# Swaps in a nanobody against a ubiquitin Mut7-C domain-containing protein

The target is a ubiquitin Mut7-C domain-containing protein from a Candidatus Rokubacteria bacterium.

Target sequence: MERSGEAGGHPSRRSLADRRGAALRRGRRRVRRSLIVEVRLFATFTSYLPPRDRATGATALDVPAGATVDDVAVRLGIPEAMARVALVNGEDAGPERHLSAGDVVTLFPPLMGGV

Starting nanobody, numbered sequentially along the chain: QVQLVETGGGLVQTGGSLRLSCKASGRGLNLYTVGWFRQAPGKERDFVAKIIWGYGITTYADSVKGRFTISRDNASNMVYLLMNNLKPEDTAVYYCAAAHYIRLGFRDPGNIDYWGQGTQVTVSS

Modelled complex:
Amino acid sequence: MERSGEAGGHPSRRSLADRRGAALRRGRRRVRRSLIVEVRLFATFTSYLPPRDRATGATALDVPAGATVDDVAVRLGIPEAMARVALVNGEDAGPERHLSAGDVVTLFPPLMGGV
Amino acid sequence: QVQLVETGGGLVQTGGSLRLSCKASGRGLNLYTVGWFRQAPGKERDFVAKIIWGYGITTYADSVKGRFTISRDNASNMVYLLMNNLKPEDTAVYYCAAAHYIRLGFRDPGNIDYWGQGTQVTVSS
Repeated sequence: MERSGEAGGHPSRRSLADRRGAALRRGRRRVRRSLIVEVRLFATFTSYLPPRDRATGATALDVPAGATVDDVAVRLGIPEAMARVALVNGEDAGPERHLSAGDVVTLFPPLMGGV
Repeated sequence: QVQLVETGGGLVQTGGSLRLSCKASGRGLNLYTVGWFRQAPGKERDFVAKIIWGYGITTYADSVKGRFTISRDNASNMVYLLMNNLKPEDTAVYYCAAAHYIRLGFRDPGNIDYWGQGTQVTVSS
């Protein structure tokens, strides 16, 4: 697991919180239960990455807890009508697959060609 | 039908490197995931690495990440496994494996459509 986060919580004004009702600001802040996932896009899908990430084909996303593979595609702006294949941690995943912190989500257009 | 033939196994010392090759033959290889499994004595076949041929999308078992690299060469229909920093626990028969890229569960040997005959890798202390 990569811990590359900017350890940069700037100090808050702490004297305002009381014990009872305040709850620890740091621990309950925004009840923002989010996940960091890595997203890898291939082929024509790389154009949906932020420009600085297109050369590597990958970006990190901060998504809400409970987010699905489809939610990642929506966040990146991949059109709903566009066919795609998704992997989570290298295994095929459906659009409704829920994500966990540290998951690697890979999206690409279906391969063409006959068998 | 796809046929797979492995070469490149051998004896190597701890810390050494070895490259395995898998010659694939058949039509429509670009639609396949090709990869490697290994089987140590007394153990089941374990997933090592795979590559989706058409896009070159790679996946590795955690135990080999950073040490092994899978690649393919379209001109020669070869899939390679470059193994660096080998350890005694890497000792095993290595098998090339293939399944259609949409097949669920490539990591499970029961979902593999085609196997090679295997090549022995032995890492000495």

All structures and outcomes here come from computer predictions of the binding interface, not from measurements.

## Round 1: Y55I

What happens when Y55, in the binder's CDR2 loop, becomes isoleucine?

Result: Y55I is predicted to be tolerated, with little change, and is not kept. The tyrosine rests against target A43, F108, P109 and L111 and hydrogen bonds to the P109 backbone. Isoleucine loses that bond but still meets F108 and L111 and adds F42, suggesting that hydrophobic contact can compensate.

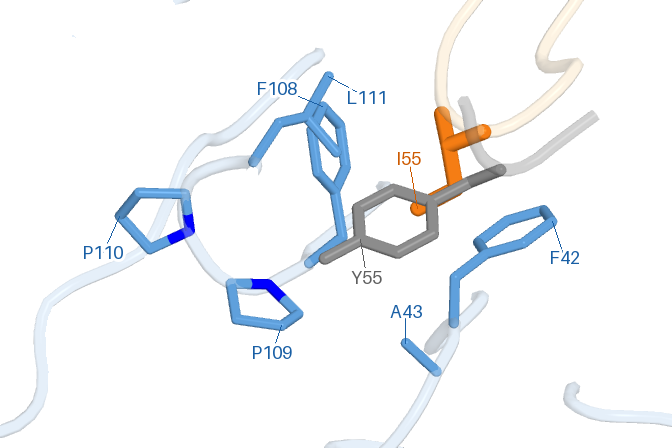
Y55I beside target F42, F108, P109 and L111, with the old side chain gray, the new one orange and target residues blue. In every panel, a dashed line is a polar contact in that particular model; the description keeps to bonds found in a majority of the models.

## Round 2: Y55S

How does serine fare at the same position?

Result: Y55S is predicted to bind far worse, so Y55 stays. The model cannot place this variant reliably. Serine keeps a hydroxyl but, unlike isoleucine, probably lacks the nonpolar bulk to cover target F108 and L111.

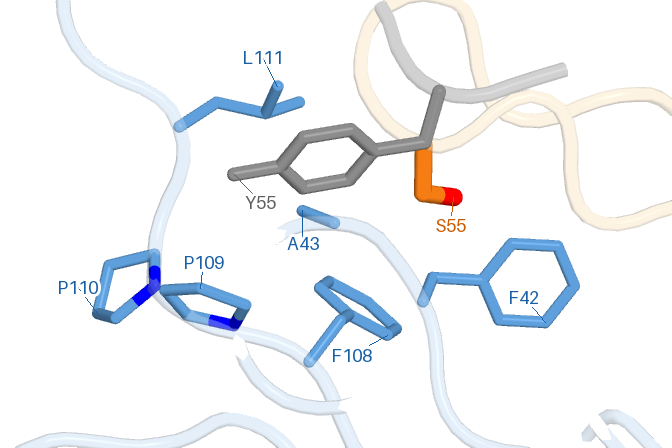
Y55S, laid onto the earlier design's pose, near target A43, F108, P109 and L111.

## Round 3: R103Y

What follows when the binder's CDR3 residue R103 becomes tyrosine?

Result: The modelled interaction gets weaker, and the swap is dropped. R103 only grazes target D92, and the variant's position is uncertain. Losing a positive charge near that acidic residue may be the cost.

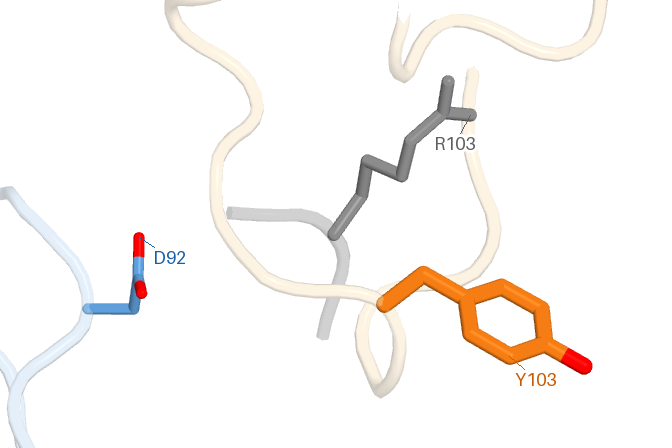
R103Y near target D92.

## Round 4: L31W + Y101I

How does the binder respond to tryptophan at CDR1 position 31 and isoleucine at CDR3 position 101?

Result: L31W + Y101I is a poorer predicted binder and is set aside. L31 lies against target L111 and G113, while Y101 contacts target V85, F108 and L111 and hydrogen bonds to the L111 backbone. The variant has no dependable binding geometry, and either swap could be responsible.

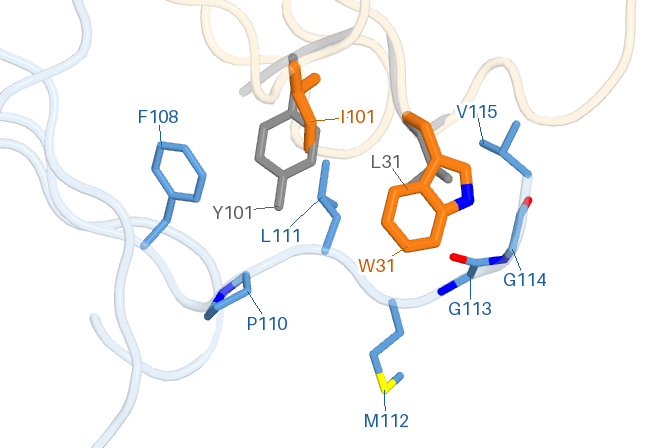
L31W + Y101I, laid onto the earlier design's pose, near target F108 and P110 through V115.

## Round 5: G54A

What does adding a methyl group to the binder's G54, in CDR2, do?

Result: G54A is predicted to diminish binding, so glycine remains. G54 just brushes target L111, and the variant's placement is unclear. The loop may have little room here, or need a backbone shape that favors glycine.

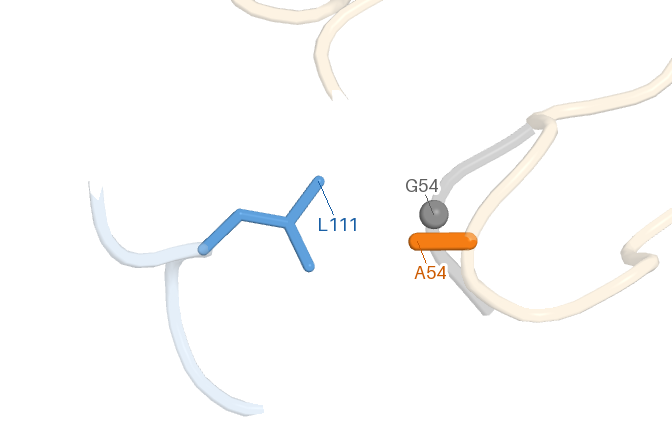
G54A near target L111.

## Round 6: Y101S

What is the effect of changing the binder's Y101 alone, to serine?

Result: Y101S is predicted to be severely damaging and is discarded. No trustworthy complex emerges. Serine is probably too short to replace either the ring's contact with target V85, F108 and L111 or the hydrogen bond to the L111 backbone.

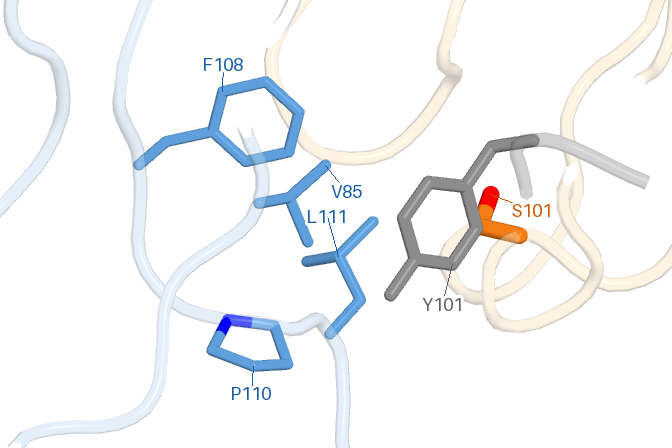
Y101S near target V85, F108, P110 and L111.

## Round 7: G54V

How does valine do at binder position 54?

Result: The modelled interaction gets much weaker, and G54V is not adopted. Where glycine lightly touches target L111, valine leaves the binder without a reliable orientation. Its branched side chain plausibly worsens the crowding or strain inferred for alanine.

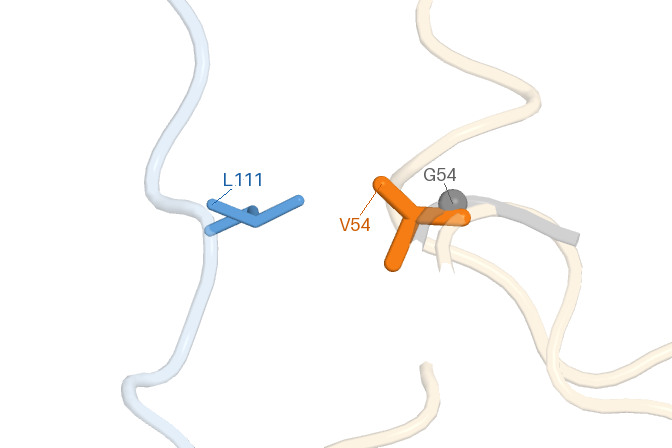
G54V near target L111.

## Round 8: G105R

What happens when the binder's G105, in CDR3, becomes arginine?

Result: G105R is predicted to boost binding, and the variant becomes the best design so far. Glycine only skims target E91, whereas R105 makes a backbone hydrogen bond with target D92. Elsewhere, binder N30 loses its hydrogen bond to the target's M112 backbone. Positive charge may suit this acidic loop, although no R105 salt bridge appears at this stage.

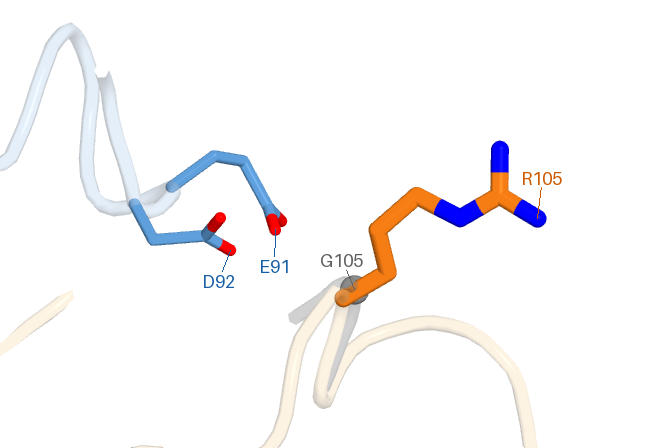
G105R near target E91 and D92.

## Round 9: G54F

With R105 in place, how does phenylalanine fare at binder position 54?

Result: G54F is predicted to bind far worse than the best design so far and is dropped. Glycine's faint contact with target L111 gives way to an uncertain binding arrangement. Alanine, valine and phenylalanine all do worse here, consistent with a tight space or a glycine-dependent turn.

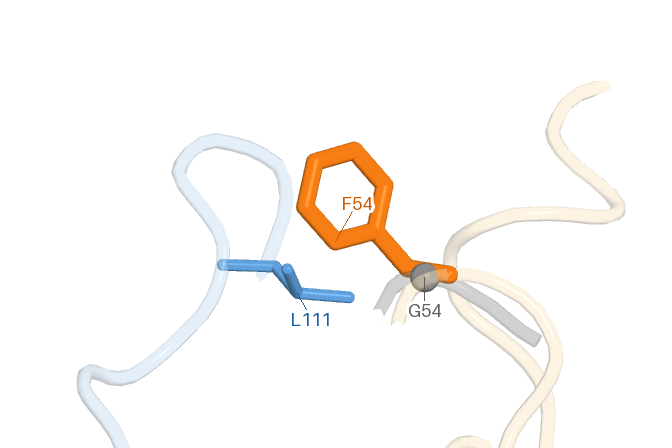
G54F near target L111.

## Round 10: L31Y

What does tyrosine do in place of the binder's L31?

Result: L31Y is a poorer predicted binder, so leucine stays. In the best design so far, L31 contacts target L111, while tyrosine also reaches G113 and G114. The contacts do not explain the decline, and touching more of the target is no guarantee of improvement.

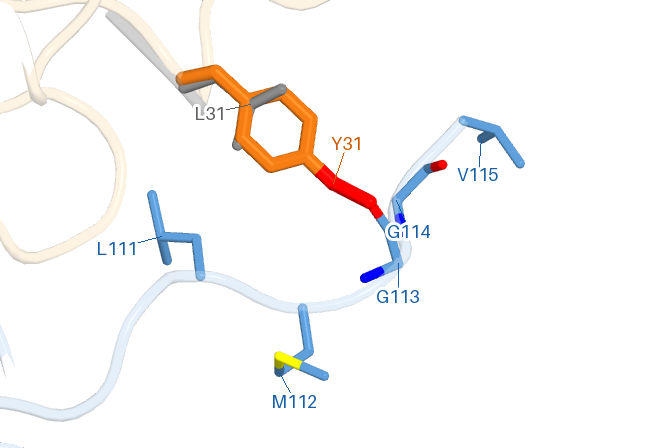
L31Y beside target L111 through V115.

## Round 11: T58E

What comes of changing the binder's T58, in CDR2, to glutamate?

Result: T58E is predicted to bind about as well as the best design so far and is not carried forward. Threonine sits at the fringe of target R40. Glutamate could in principle pair with that arginine, but it makes no persistent target contact.

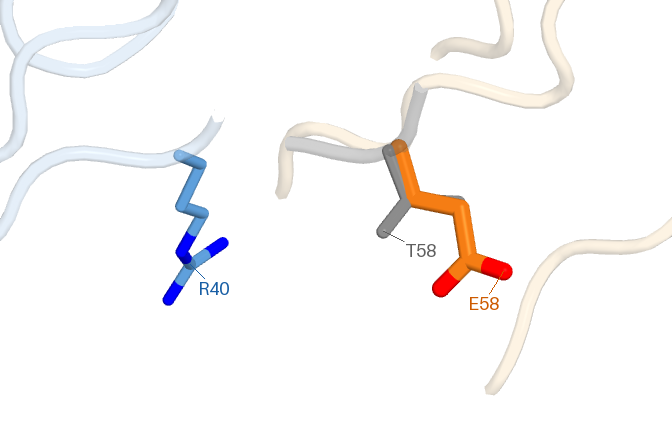
T58E near target R40.

## Round 12: A99G + F106I

How does the binder's CDR3 respond to glycine at 99 and isoleucine at 106?

Result: A99G + F106I is predicted to be advantageous, and both swaps join the best design so far. F106 has only a glancing contact with target E91, and A99, G99 and I106 make no steady ones. Binder R105 also loses its backbone hydrogen bond with target D92. The contacts leave the gain unexplained. A change in loop shape is possible, and neither swap can be credited alone.

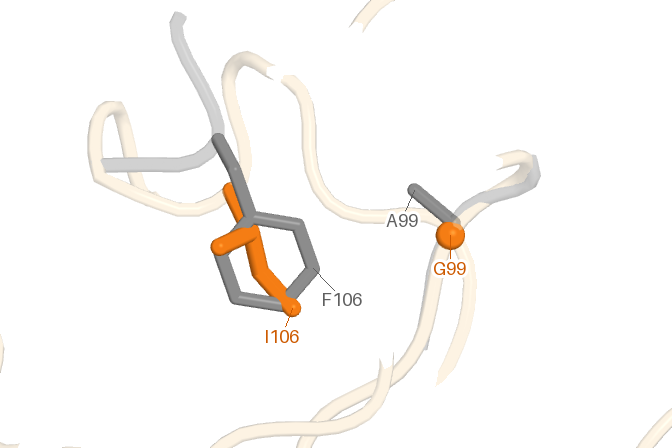
A99G + F106I, with no target residue close enough to be drawn.

## Round 13: L31F + I57V

What if the binder takes phenylalanine at 31 and valine at CDR2 position 57?

Result: L31F + I57V is predicted to diminish binding sharply, and neither swap is kept. L31 meets target L111 and G113, and I57 sits against F42, T106 and F108 on the target's strands. The variant cannot be positioned with confidence. The ring may fit poorly, valine may fall short of the strands, or both.

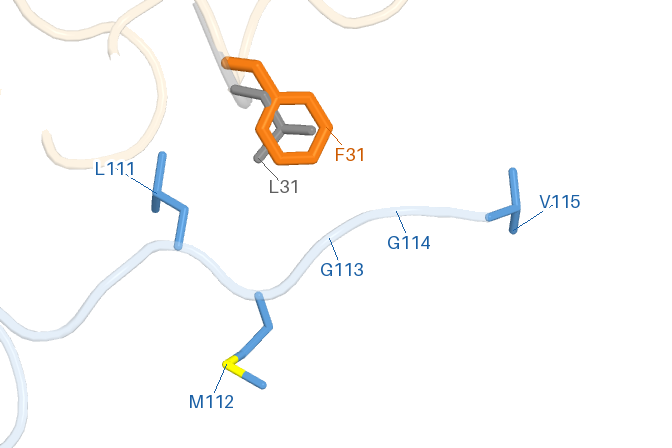
L31F beside target L111 through V115.

## Round 14: I57H + L104Y

What about histidine at binder position 57 with tyrosine at CDR3 position 104?

Result: The modelled interaction gets far weaker, so the pair is dropped. I57 covers target F42, T106 and F108, while L104 has no lasting contact at this stage. The variant's binding mode is unresolved. A polar histidine may suit that largely nonpolar patch poorly, but its effect cannot be separated from that of L104Y.

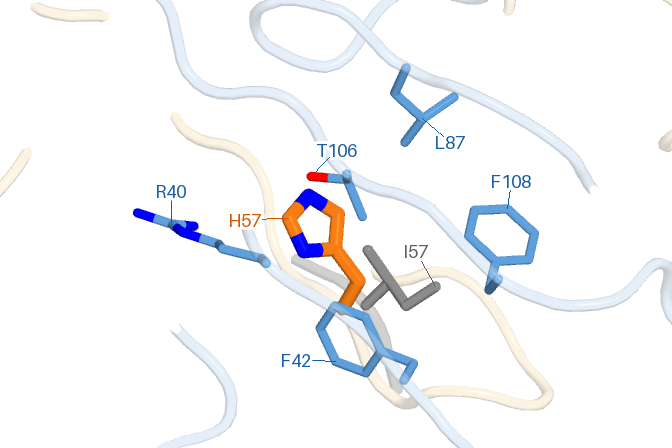
I57H, laid onto the earlier design's pose, near target R40, F42, L87, T106 and F108.

## Round 15: I52V

What is the effect of shortening the binder's I52, in CDR2, to valine?

Result: I52V is a much poorer predicted binder, and isoleucine is retained. I52 presses against target F108, whereas valine loses that contact and only grazes L111. Removing a single carbon seems to leave a gap in the hydrophobic packing.

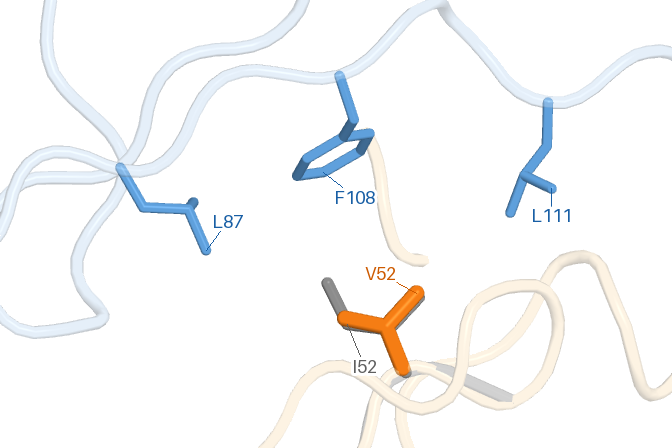
I52V near target L87, F108 and L111.

## Round 16: I102R

What happens when the binder's I102, in CDR3, becomes arginine?

Result: I102R is predicted to bind better and is kept. Isoleucine has no consistent target contact, but arginine lies along target V85 and D92 and forms a salt bridge with D92. Binder K50 also settles against target G90. Arginine's long stem and charged tip likely suit this spot, where a nonpolar residue adjoins an acidic one.

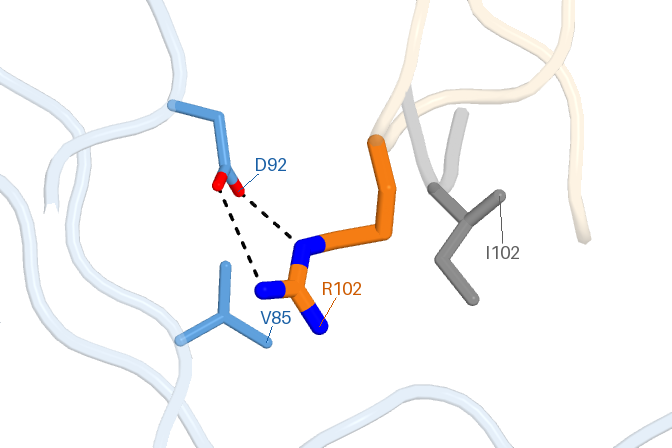
I102R beside target V85 and D92.

## The design with A99G + I102R + G105R + F106I

The best design overall carries these swaps, all in CDR3. It is predicted to bind far better than the starting nanobody, with a confidently modelled interface.

Final sequence: QVQLVETGGGLVQTGGSLRLSCKASGRGLNLYTVGWFRQAPGKERDFVAKIIWGYGITTYADSVKGRFTISRDNASNMVYLLMNNLKPEDTAVYYCAAGHYRRLRIRDPGNIDYWGQGTQVTVSS

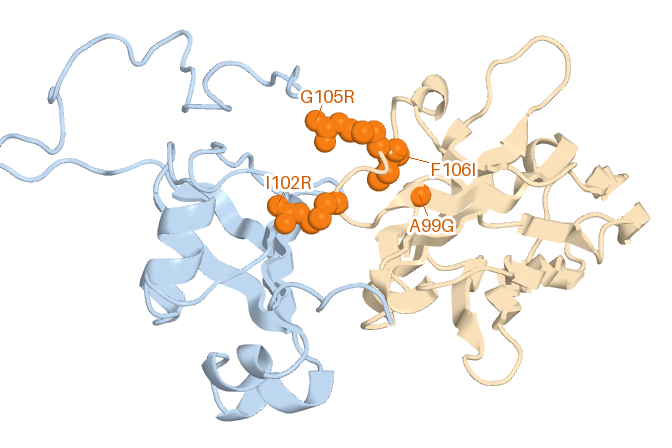
The whole final complex, with the target pale blue, the binder pale orange and side chains that differ from the start as orange spheres.

## What this target wants from a binder

The predictions favor close hydrophobic cover of the target's F42, V85, F108 and L111. Binder Y55 and Y101 supply this along with hydrogen bonds to the target backbone, while L31 and I57 add aliphatic contact. Position 55 also accepts isoleucine. Position 52 prefers isoleucine to valine, although its F108 contact is not evident in the final model.

Near the target's acidic E91 and D92, the predictions favor arginine. In the final model, binder R102 forms a salt bridge with D92 and R105 with E91. Binder I106 and R107 make backbone hydrogen bonds with target E91, and binder K50 hydrogen bonds to the target's G90 backbone.

The predictions argue against serine at binder positions 55 and 101, replacing G54, and trading R103 for tyrosine. They also favor keeping L31 over an aromatic residue and leaving I57 alone, though only L31Y isolates the first point and position 57 changes only in pairs.